# Designing a minibinder against a stage 0 sporulation protein A homolog

The target was a stage 0 sporulation protein A homolog from Eubacteriales, possibly a single domain of the full protein.

Target sequence: MEKILVVEDDSILNKTLSYNLIEDGYIITSKFTAKSALKSIFECEFDLIILDINLPDKSGFELCNEIKGNYNIPIIFLTANDMECDMIKGYELGALDYITKPFNINIFKQKIKAFLNHLTIKQNKITIGMDILKLTFLSYLPI

Starting binder, 64 residues: SDALDREIEEFGPEVQRRVAAVEAAPPDPRSPKAIAFRENVQMFMGFYPRYMRKARRRRARRAQ

Modelled complex:
């Protein structure tokens, strides 16, 4: 069961996103500030962080840099406009992706599912590759 | 869960109260905050009636 952290200061949007993701079967933690989000990341493990760029206490970009410096958790930004999208693209922030407001909630849910499925497929390919190598090595042993 | 159903059921009236307050003292409709508020309310209202219909059906089944 995937655990997702939603960081968004607008309570209507945050709760709407969280309720829709809970309905899809995810475990959701909702935070409204960068400080409370960092506390949760320190205390709990998450499979994904959905992160608004505009937070009341610091920029979502600053929060993302702090997280990536200490944790290996994928981040999807919520952006308000094309300028924020261009900043994300210009930074080449690795496995990060973004969703531009306003967005369709069904498209949002589809993107979250696709992103988490991509991570699962990557992990499965690595596991299968290691199993094949182990079987090959055992075939050379004279037992 | 019943706890989640109650939380969502209670949040609907809270959103309605915020809409009523904005309508009583309308901000500049072009301001970024006014635009964001409307969009966030629209997204919630695209979800809330459908969810509450499902929650009422669950409640009715449990009462049988």
């Amino acid at each position: 069961m995937e655990k997702i952290l939603v960081v968004e200061d607008d309570s209507i949007l945050n709760k709407t996103l969280s309720y829709n993701l809970i309905e899809d079967g995810y475990i959701i933690t909702s935070k409204f500030t960068a400080k409370s989000a960092l506390k949760s990341i320190f205390e709990c493990e998450f499979d994904l962080i959905i992160l608004d760029i505009n937070l009341p206490d610091k920029s979502g970009f600053e929060l993302c840099n702090e997280i990536k410096g200490n944790y290996n958790i994928p981040i999807i930004f919520l952006t308000a406009n094309d300028m924020e999208c261009d900043m994300i693209k210009g930074y080449e922030l690795g496995a990060l992706d973004y969703i531009t407001k306003p967005f369709n909630i069904n498209i949002f849910k589809q993107k979250i599912k696709a992103f988490l499925n991509h991570l699962t497929i990557k992990q499965n390919k690595i596991t299968i590759g290691m199993d094949i190598l182990k079987l090959t090595f055992l075939s050379y042993l004279p037992i | 869960s019943d706890a989640l159903d109650r939380e969502i059921e209670e949040f609907g009236p809270e959103v309605q109260r915020r809409v009523a307050a904005v309508e009583a003292a309308p901000p500049d409709p072009r301001s970024p905050k006014a635009i964001a508020f409307r969009e966030n309310v629209q997204m919630f209202m695209g979800f809330y009636p459908r969810y509450m219909r499902k929650a009422r059906r669950r409640r009715a089944r449990r009462a049988q």

The site centered on a helical stretch of the target bearing S11, I12, L13, K15, T16, L17, Y19, N20, I22 and E23. Helical residues I105 and K109 and loop residues D10, P102 and F103 completed it. The binder faced this surface with two helices.

All structures and binding changes here were predicted by computer, and none was measured. Each mutant was built on and compared with the current lead, initially the starting binder. Mutations always refer to the binder.

## L4F/E39Q/G46N

In the binder's first helix, L4 rested against target Y19 and I22. In the second, E39 lay against target P102, while G46 had no lasting partner. The mutant was predicted to bind much more weakly. The model could not place it confidently, so its contacts offered no explanation, and no single mutation could be blamed.

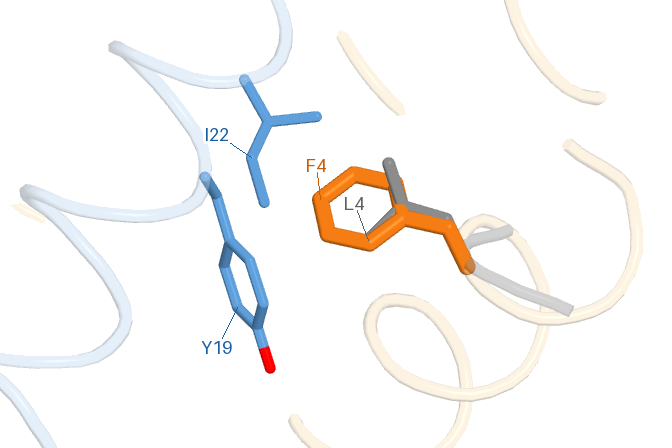
L4F near target Y19 and I22, overlaid on the lead's pose, with the old side chain gray, the new one orange and target residues blue. Dashes in these pictures mark polar contacts in a single prediction; only those that persist from model to model count as bonds in the text.

## R18M/F44M

Binder R18, in the first helix, hydrogen-bonded to target S11 and leaned on I12. F44, in the second, only grazed target I12 and T16. The predicted effect was strongly negative, and no reliable pose emerged. Methionine cannot donate arginine's hydrogen bond, which may have mattered, as may the loss of the ring at 44.

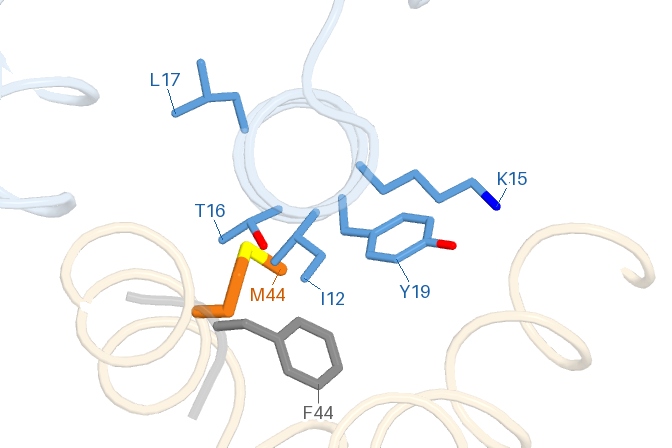
F44M overlaid on the lead's pose, with target I12, K15, T16, L17 and Y19.

## L4V/F11Y/M43Q

Binder L4 touched target Y19 and I22, and F11, also in the first helix, covered I12 and K15. From the second helix, M43 reached target L13, T16, F103 and I105. These mutations were expected to hurt badly. The pose was uncertain, but a polar amide at 43 plausibly suited that largely nonpolar patch poorly.

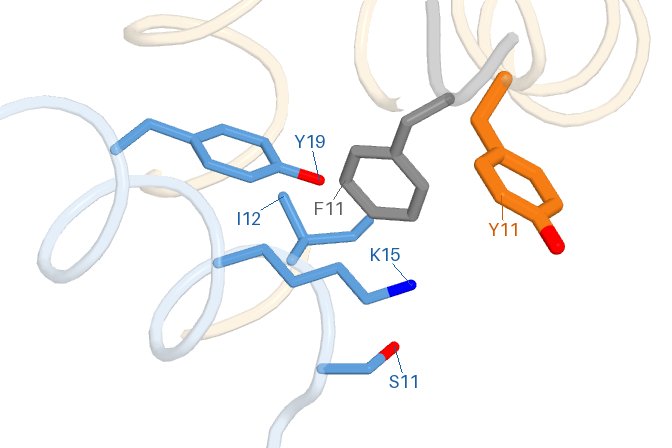
F11Y overlaid on the lead's pose, with target S11, I12, K15 and Y19.

## I8L/F11M/Y51L

Binder I8, in the first helix, met target Y19, and F11 met I12 and K15. Y51, in the second, just brushed target E23. Predicted binding was weaker, without a dependable pose. All the replacements were hydrophobic, suggesting that side-chain shape mattered as well as nonpolar character.

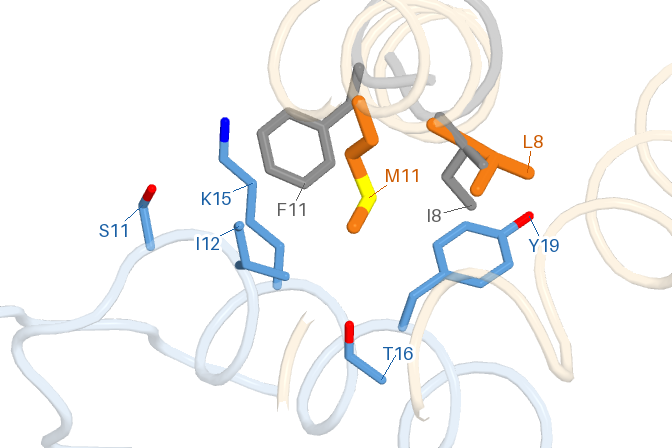
F11M and I8L, with target S11, I12, K15, T16 and Y19.

## V41A/F47L

Both positions lay in the binder's second helix, where V41 hardly reached target I12 and F47 lay against Y19 and N20. The pair was expected to hurt, and the mutant's placement was unclear. Both side chains shrank, which may have loosened packing against the target or within the binder.

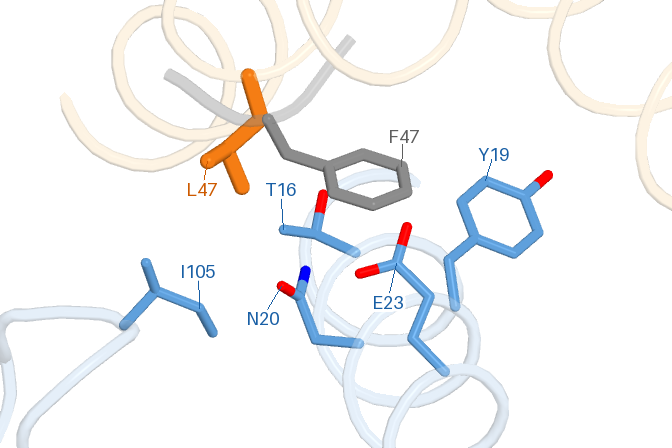
F47L, with target T16, Y19, N20, E23 and I105.

## E39A/Y51R

Binder E39 contacted target P102, and Y51 skimmed E23. The mutant was predicted to bind far more weakly and had no trustworthy pose. Arginine could in principle pair with target E23, but any such gain was not evident in this combination.

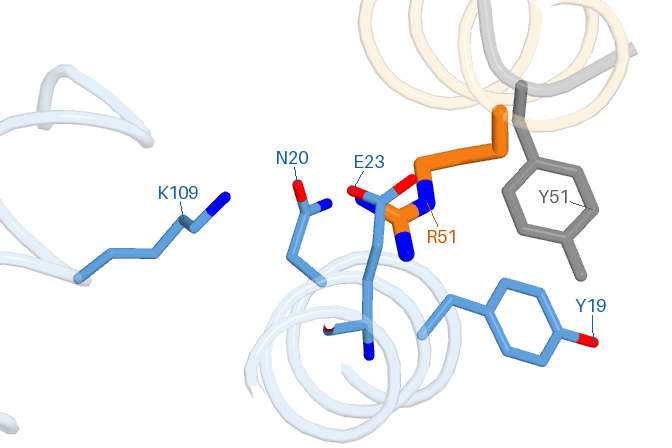
Y51R overlaid on the lead's pose, with target Y19, N20, E23 and K109.

## F11H/R50M

Binder F11 sat on target I12 and K15, while R50, in the second helix, formed a salt bridge with E23. The predicted effect was again strongly negative. With the pose unresolved, chemistry supplied only candidate reasons: histidine is smaller and more polar than phenylalanine, and methionine has no charge to offer E23.

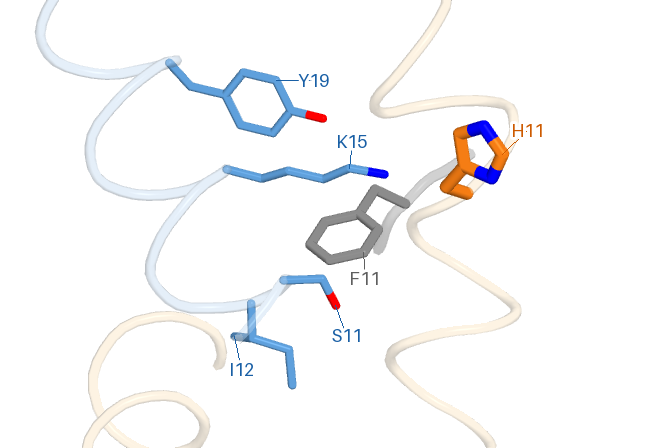
F11H overlaid on the lead's pose, with target S11, I12, K15 and Y19.

## L4Y/E39V

Binder L4 adjoined target Y19 and I22, and E39 adjoined P102. A large loss of binding was predicted, with no settled pose to explain it. Valine branches close to the backbone and is a relatively poor helix former, so it may have unsettled the second helix. The tyrosine's role remained unknown.

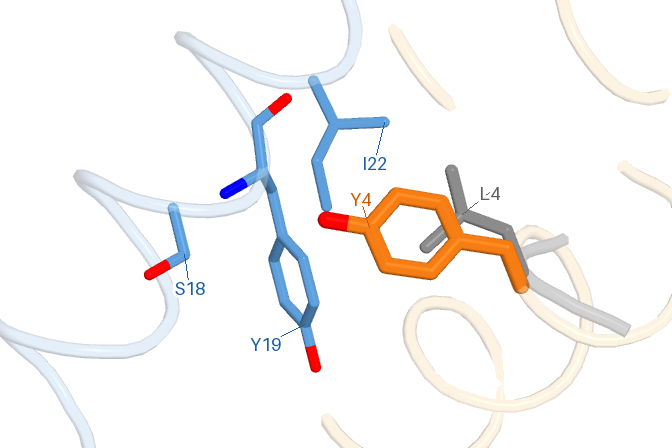
L4Y overlaid on the lead's pose, with target S18, Y19 and I22.

## I8T/A34S

Binder I8 pressed against target Y19, whereas A34, in the second helix, made no persistent target contact. The mutations were expected to hurt considerably, and the model found no convincing placement. Threonine offers less nonpolar surface to the target's tyrosine ring, though serine could also have weakened its own helix.

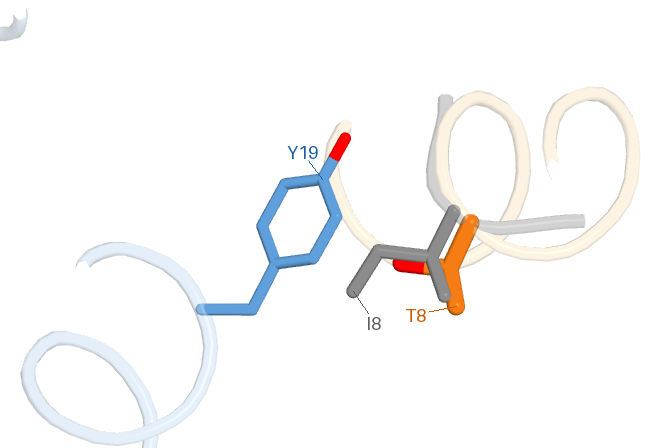
I8T overlaid on the lead's pose, with target Y19.

## F11Q/F47M/Y51G

Binder F11 contacted target I12 and K15, F47 contacted Y19 and N20, and Y51 lightly touched E23. Much weaker binding was predicted, and the pose was doubtful. Removing these aromatic rings together probably cost packing surface, while glycine may have made the second helix more flexible.

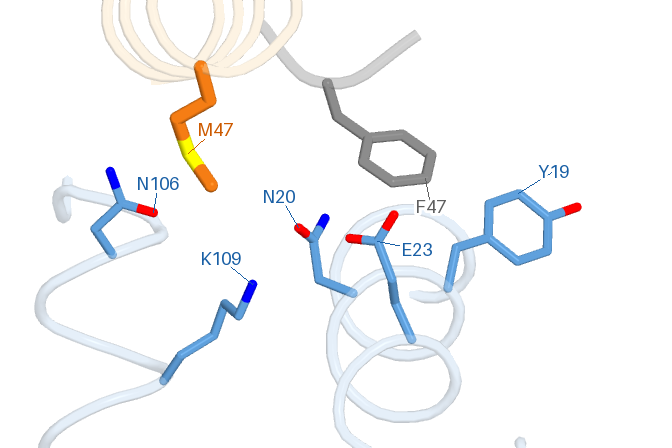
F47M overlaid on the lead's pose, with target Y19, N20, E23, N106 and K109.

## F37V/Y51H

Both residues sat at the margin of the interface on the binder's second helix, F37 grazing target I12 and Y51 grazing E23. The predicted effect was strongly negative, with no secure pose. Such faint contacts did not explain the loss, so one or both rings may have supported the binder's own structure.

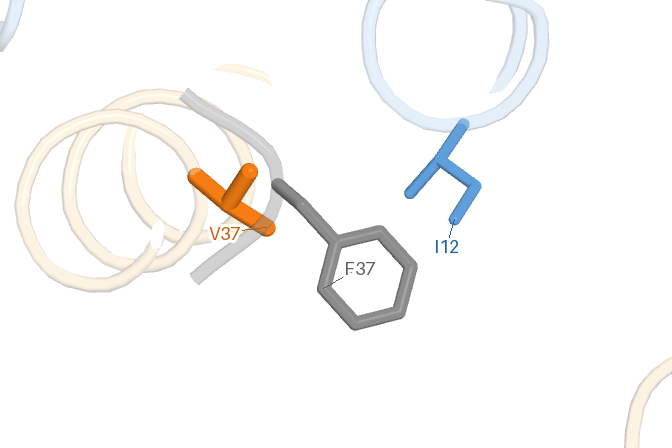
F37V overlaid on the lead's pose, with target I12.

## F11G/N40Q/R50Y

Binder F11 lay over target I12 and K15, and R50 paired with E23. N40, in the second helix, hydrogen-bonded to target D10 and nestled against I12 and L13. The mutant was predicted to bind far more weakly and could not be positioned reliably. Losing the ring, lengthening the amide and removing the charge could each have contributed.

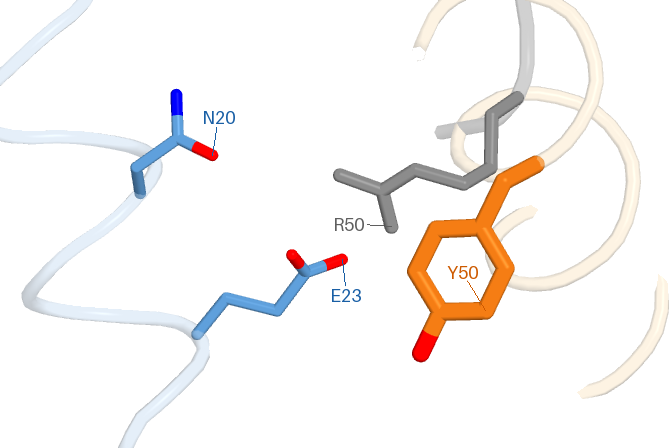
R50Y overlaid on the lead's pose, with target N20 and E23.

## L4F/G12Y/E39Q

Binder L4 touched target Y19 and I22, and E39 touched P102. G12, in the first helix, had no regular target partner. This mutant was predicted to bind much more tightly, and it became the current lead.

F4 and Q39 kept their predecessors' partners, and Y12 made no consistent target contact. The unchanged binder residues F11 and F44, however, now packed against target Y19. L4F and E39Q had earlier fared badly alongside G46N, so their company mattered. One inference is that replacing a flexible glycine steadied the first helix and helped seat the aromatic rings around Y19, but G12Y was never tested alone.

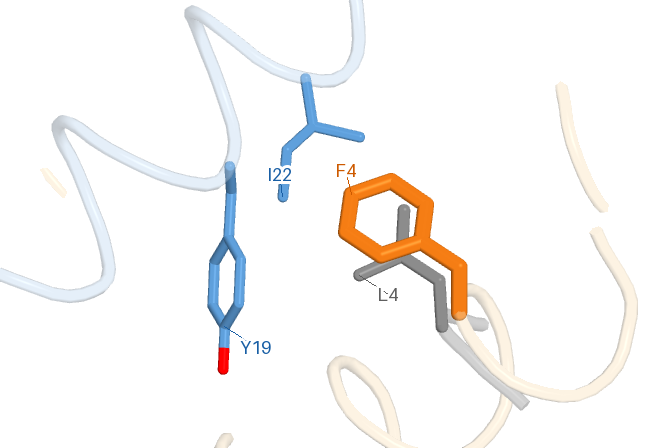
L4F, with target Y19 and I22.

## P13Q/G46N

Neither P13, in the binder's first helix, nor G46, in its second, had a sustained target contact. The predicted effect was positive, and both mutations were carried into the current lead.

The new residues also lacked steady partners, and binder M43 lost its contact with target I105, so the contacts did not explain the gain. Proline and glycine both tend to disrupt helices, and replacing them may have stabilized the binder. This lead contained all of L4F/E39Q/G46N, showing that a combination unfavorable in one background could be accommodated in another.

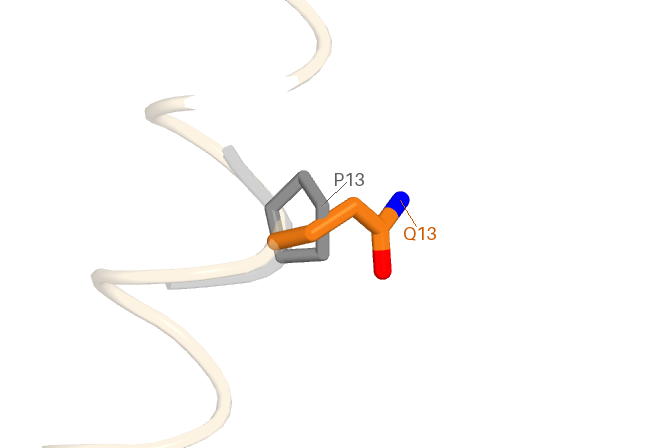
P13Q, with no target residue near enough to be drawn.

## F37Y/Y51A

In the current lead, binder F37 rested on target I12, while Y51 still only brushed E23. The pair was expected to hurt severely, and no firm pose was found. A hydroxyl beside nonpolar I12 may have been unwelcome. Alternatively, Y51 may have mattered more than its contact implied, since every mutant that replaced it lost ground, though always with other mutations present.

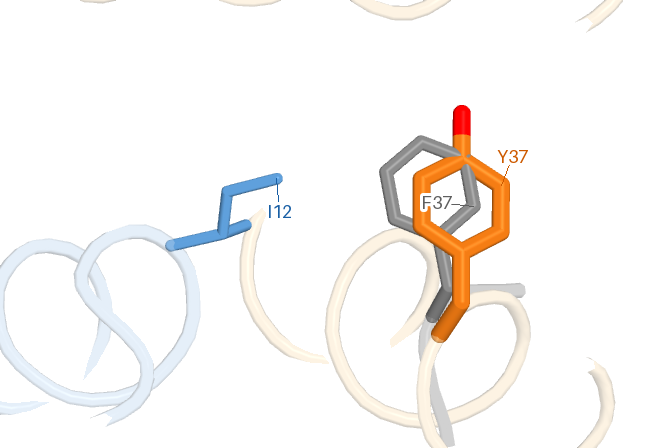
F37Y overlaid on the lead's pose, with target I12.

## Q13E/R18Q/R50G

Binder Q13 had no stable target contact, and R18 hydrogen-bonded to target S11 while touching I12. R50 formed a hydrogen bond with target N20 and a salt bridge with E23, close to the like-charged K109. The mutant was predicted to bind much more weakly.

Q18 still touched target I12 but lost the bond to S11, and neither E13 nor G50 engaged the target steadily. Binder Y51 settled against E23, while Q39 lost P102. Losing the arginines' polar contacts probably outweighed any relief of repulsion from K109, consistent with the earlier mutants at 18 and 50.

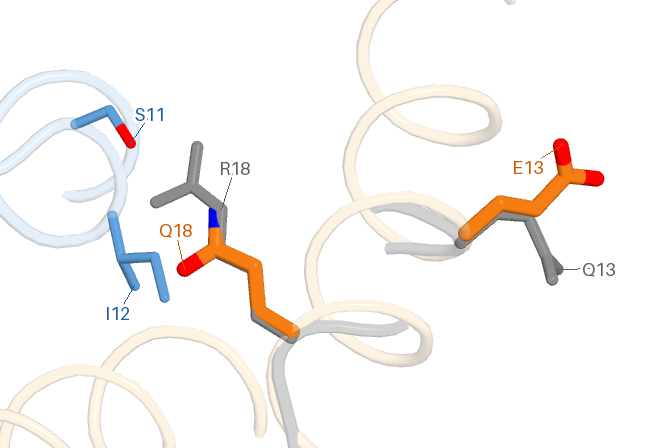
R18Q and Q13E, with target S11 and I12.

## The final design

The best design carried L4F/G12Y/P13Q/E39Q/G46N. It was predicted to bind much more tightly than the starting binder, with a confidently modelled interface.

Final sequence: SDAFDREIEEFYQEVQRRVAAVEAAPPDPRSPKAIAFRQNVQMFMNFYPRYMRKARRRRARRAQ

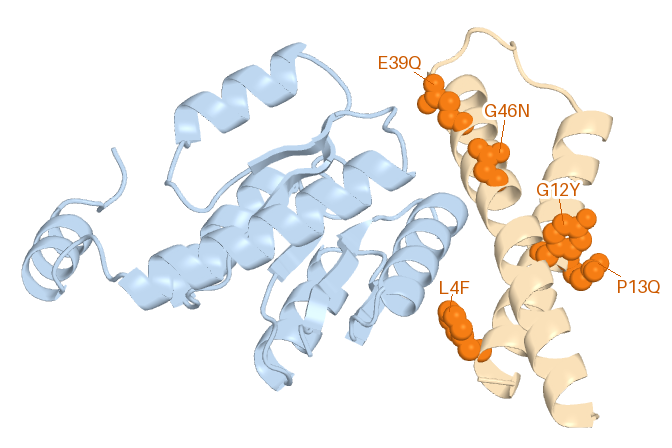
The final complex, with the target pale blue, the binder pale orange and side chains that differ from the start as orange spheres.

## What this target wants from a binder

The predictions favored nonpolar, largely aromatic packing around target Y19, supplied by binder F4, I8, F11, F44 and F47, with a hydrogen bond from E7. Target I12 was a second focus, covered by binder F11, V15 and F37. Binder M43 offered a flexible hydrophobic chain to target L13, T16 and F103, and Q39 lay against P102.

Polar contacts flanked this core. The favored design kept binder R18 for target S11, the short amide of N40 for D10, and positive charges at R50 and K54 for E23. It also replaced glycine and proline at binder positions 12, 13 and 46, which lacked steady target contacts, possibly benefiting the helices.

The predictions argued against shrinking the interface rings, making I8, F11, F37 or M43 more polar, removing either R18 or R50, or treating Y51 as dispensable. Because every mutant combined mutations, these preferences remained inferences about individual positions.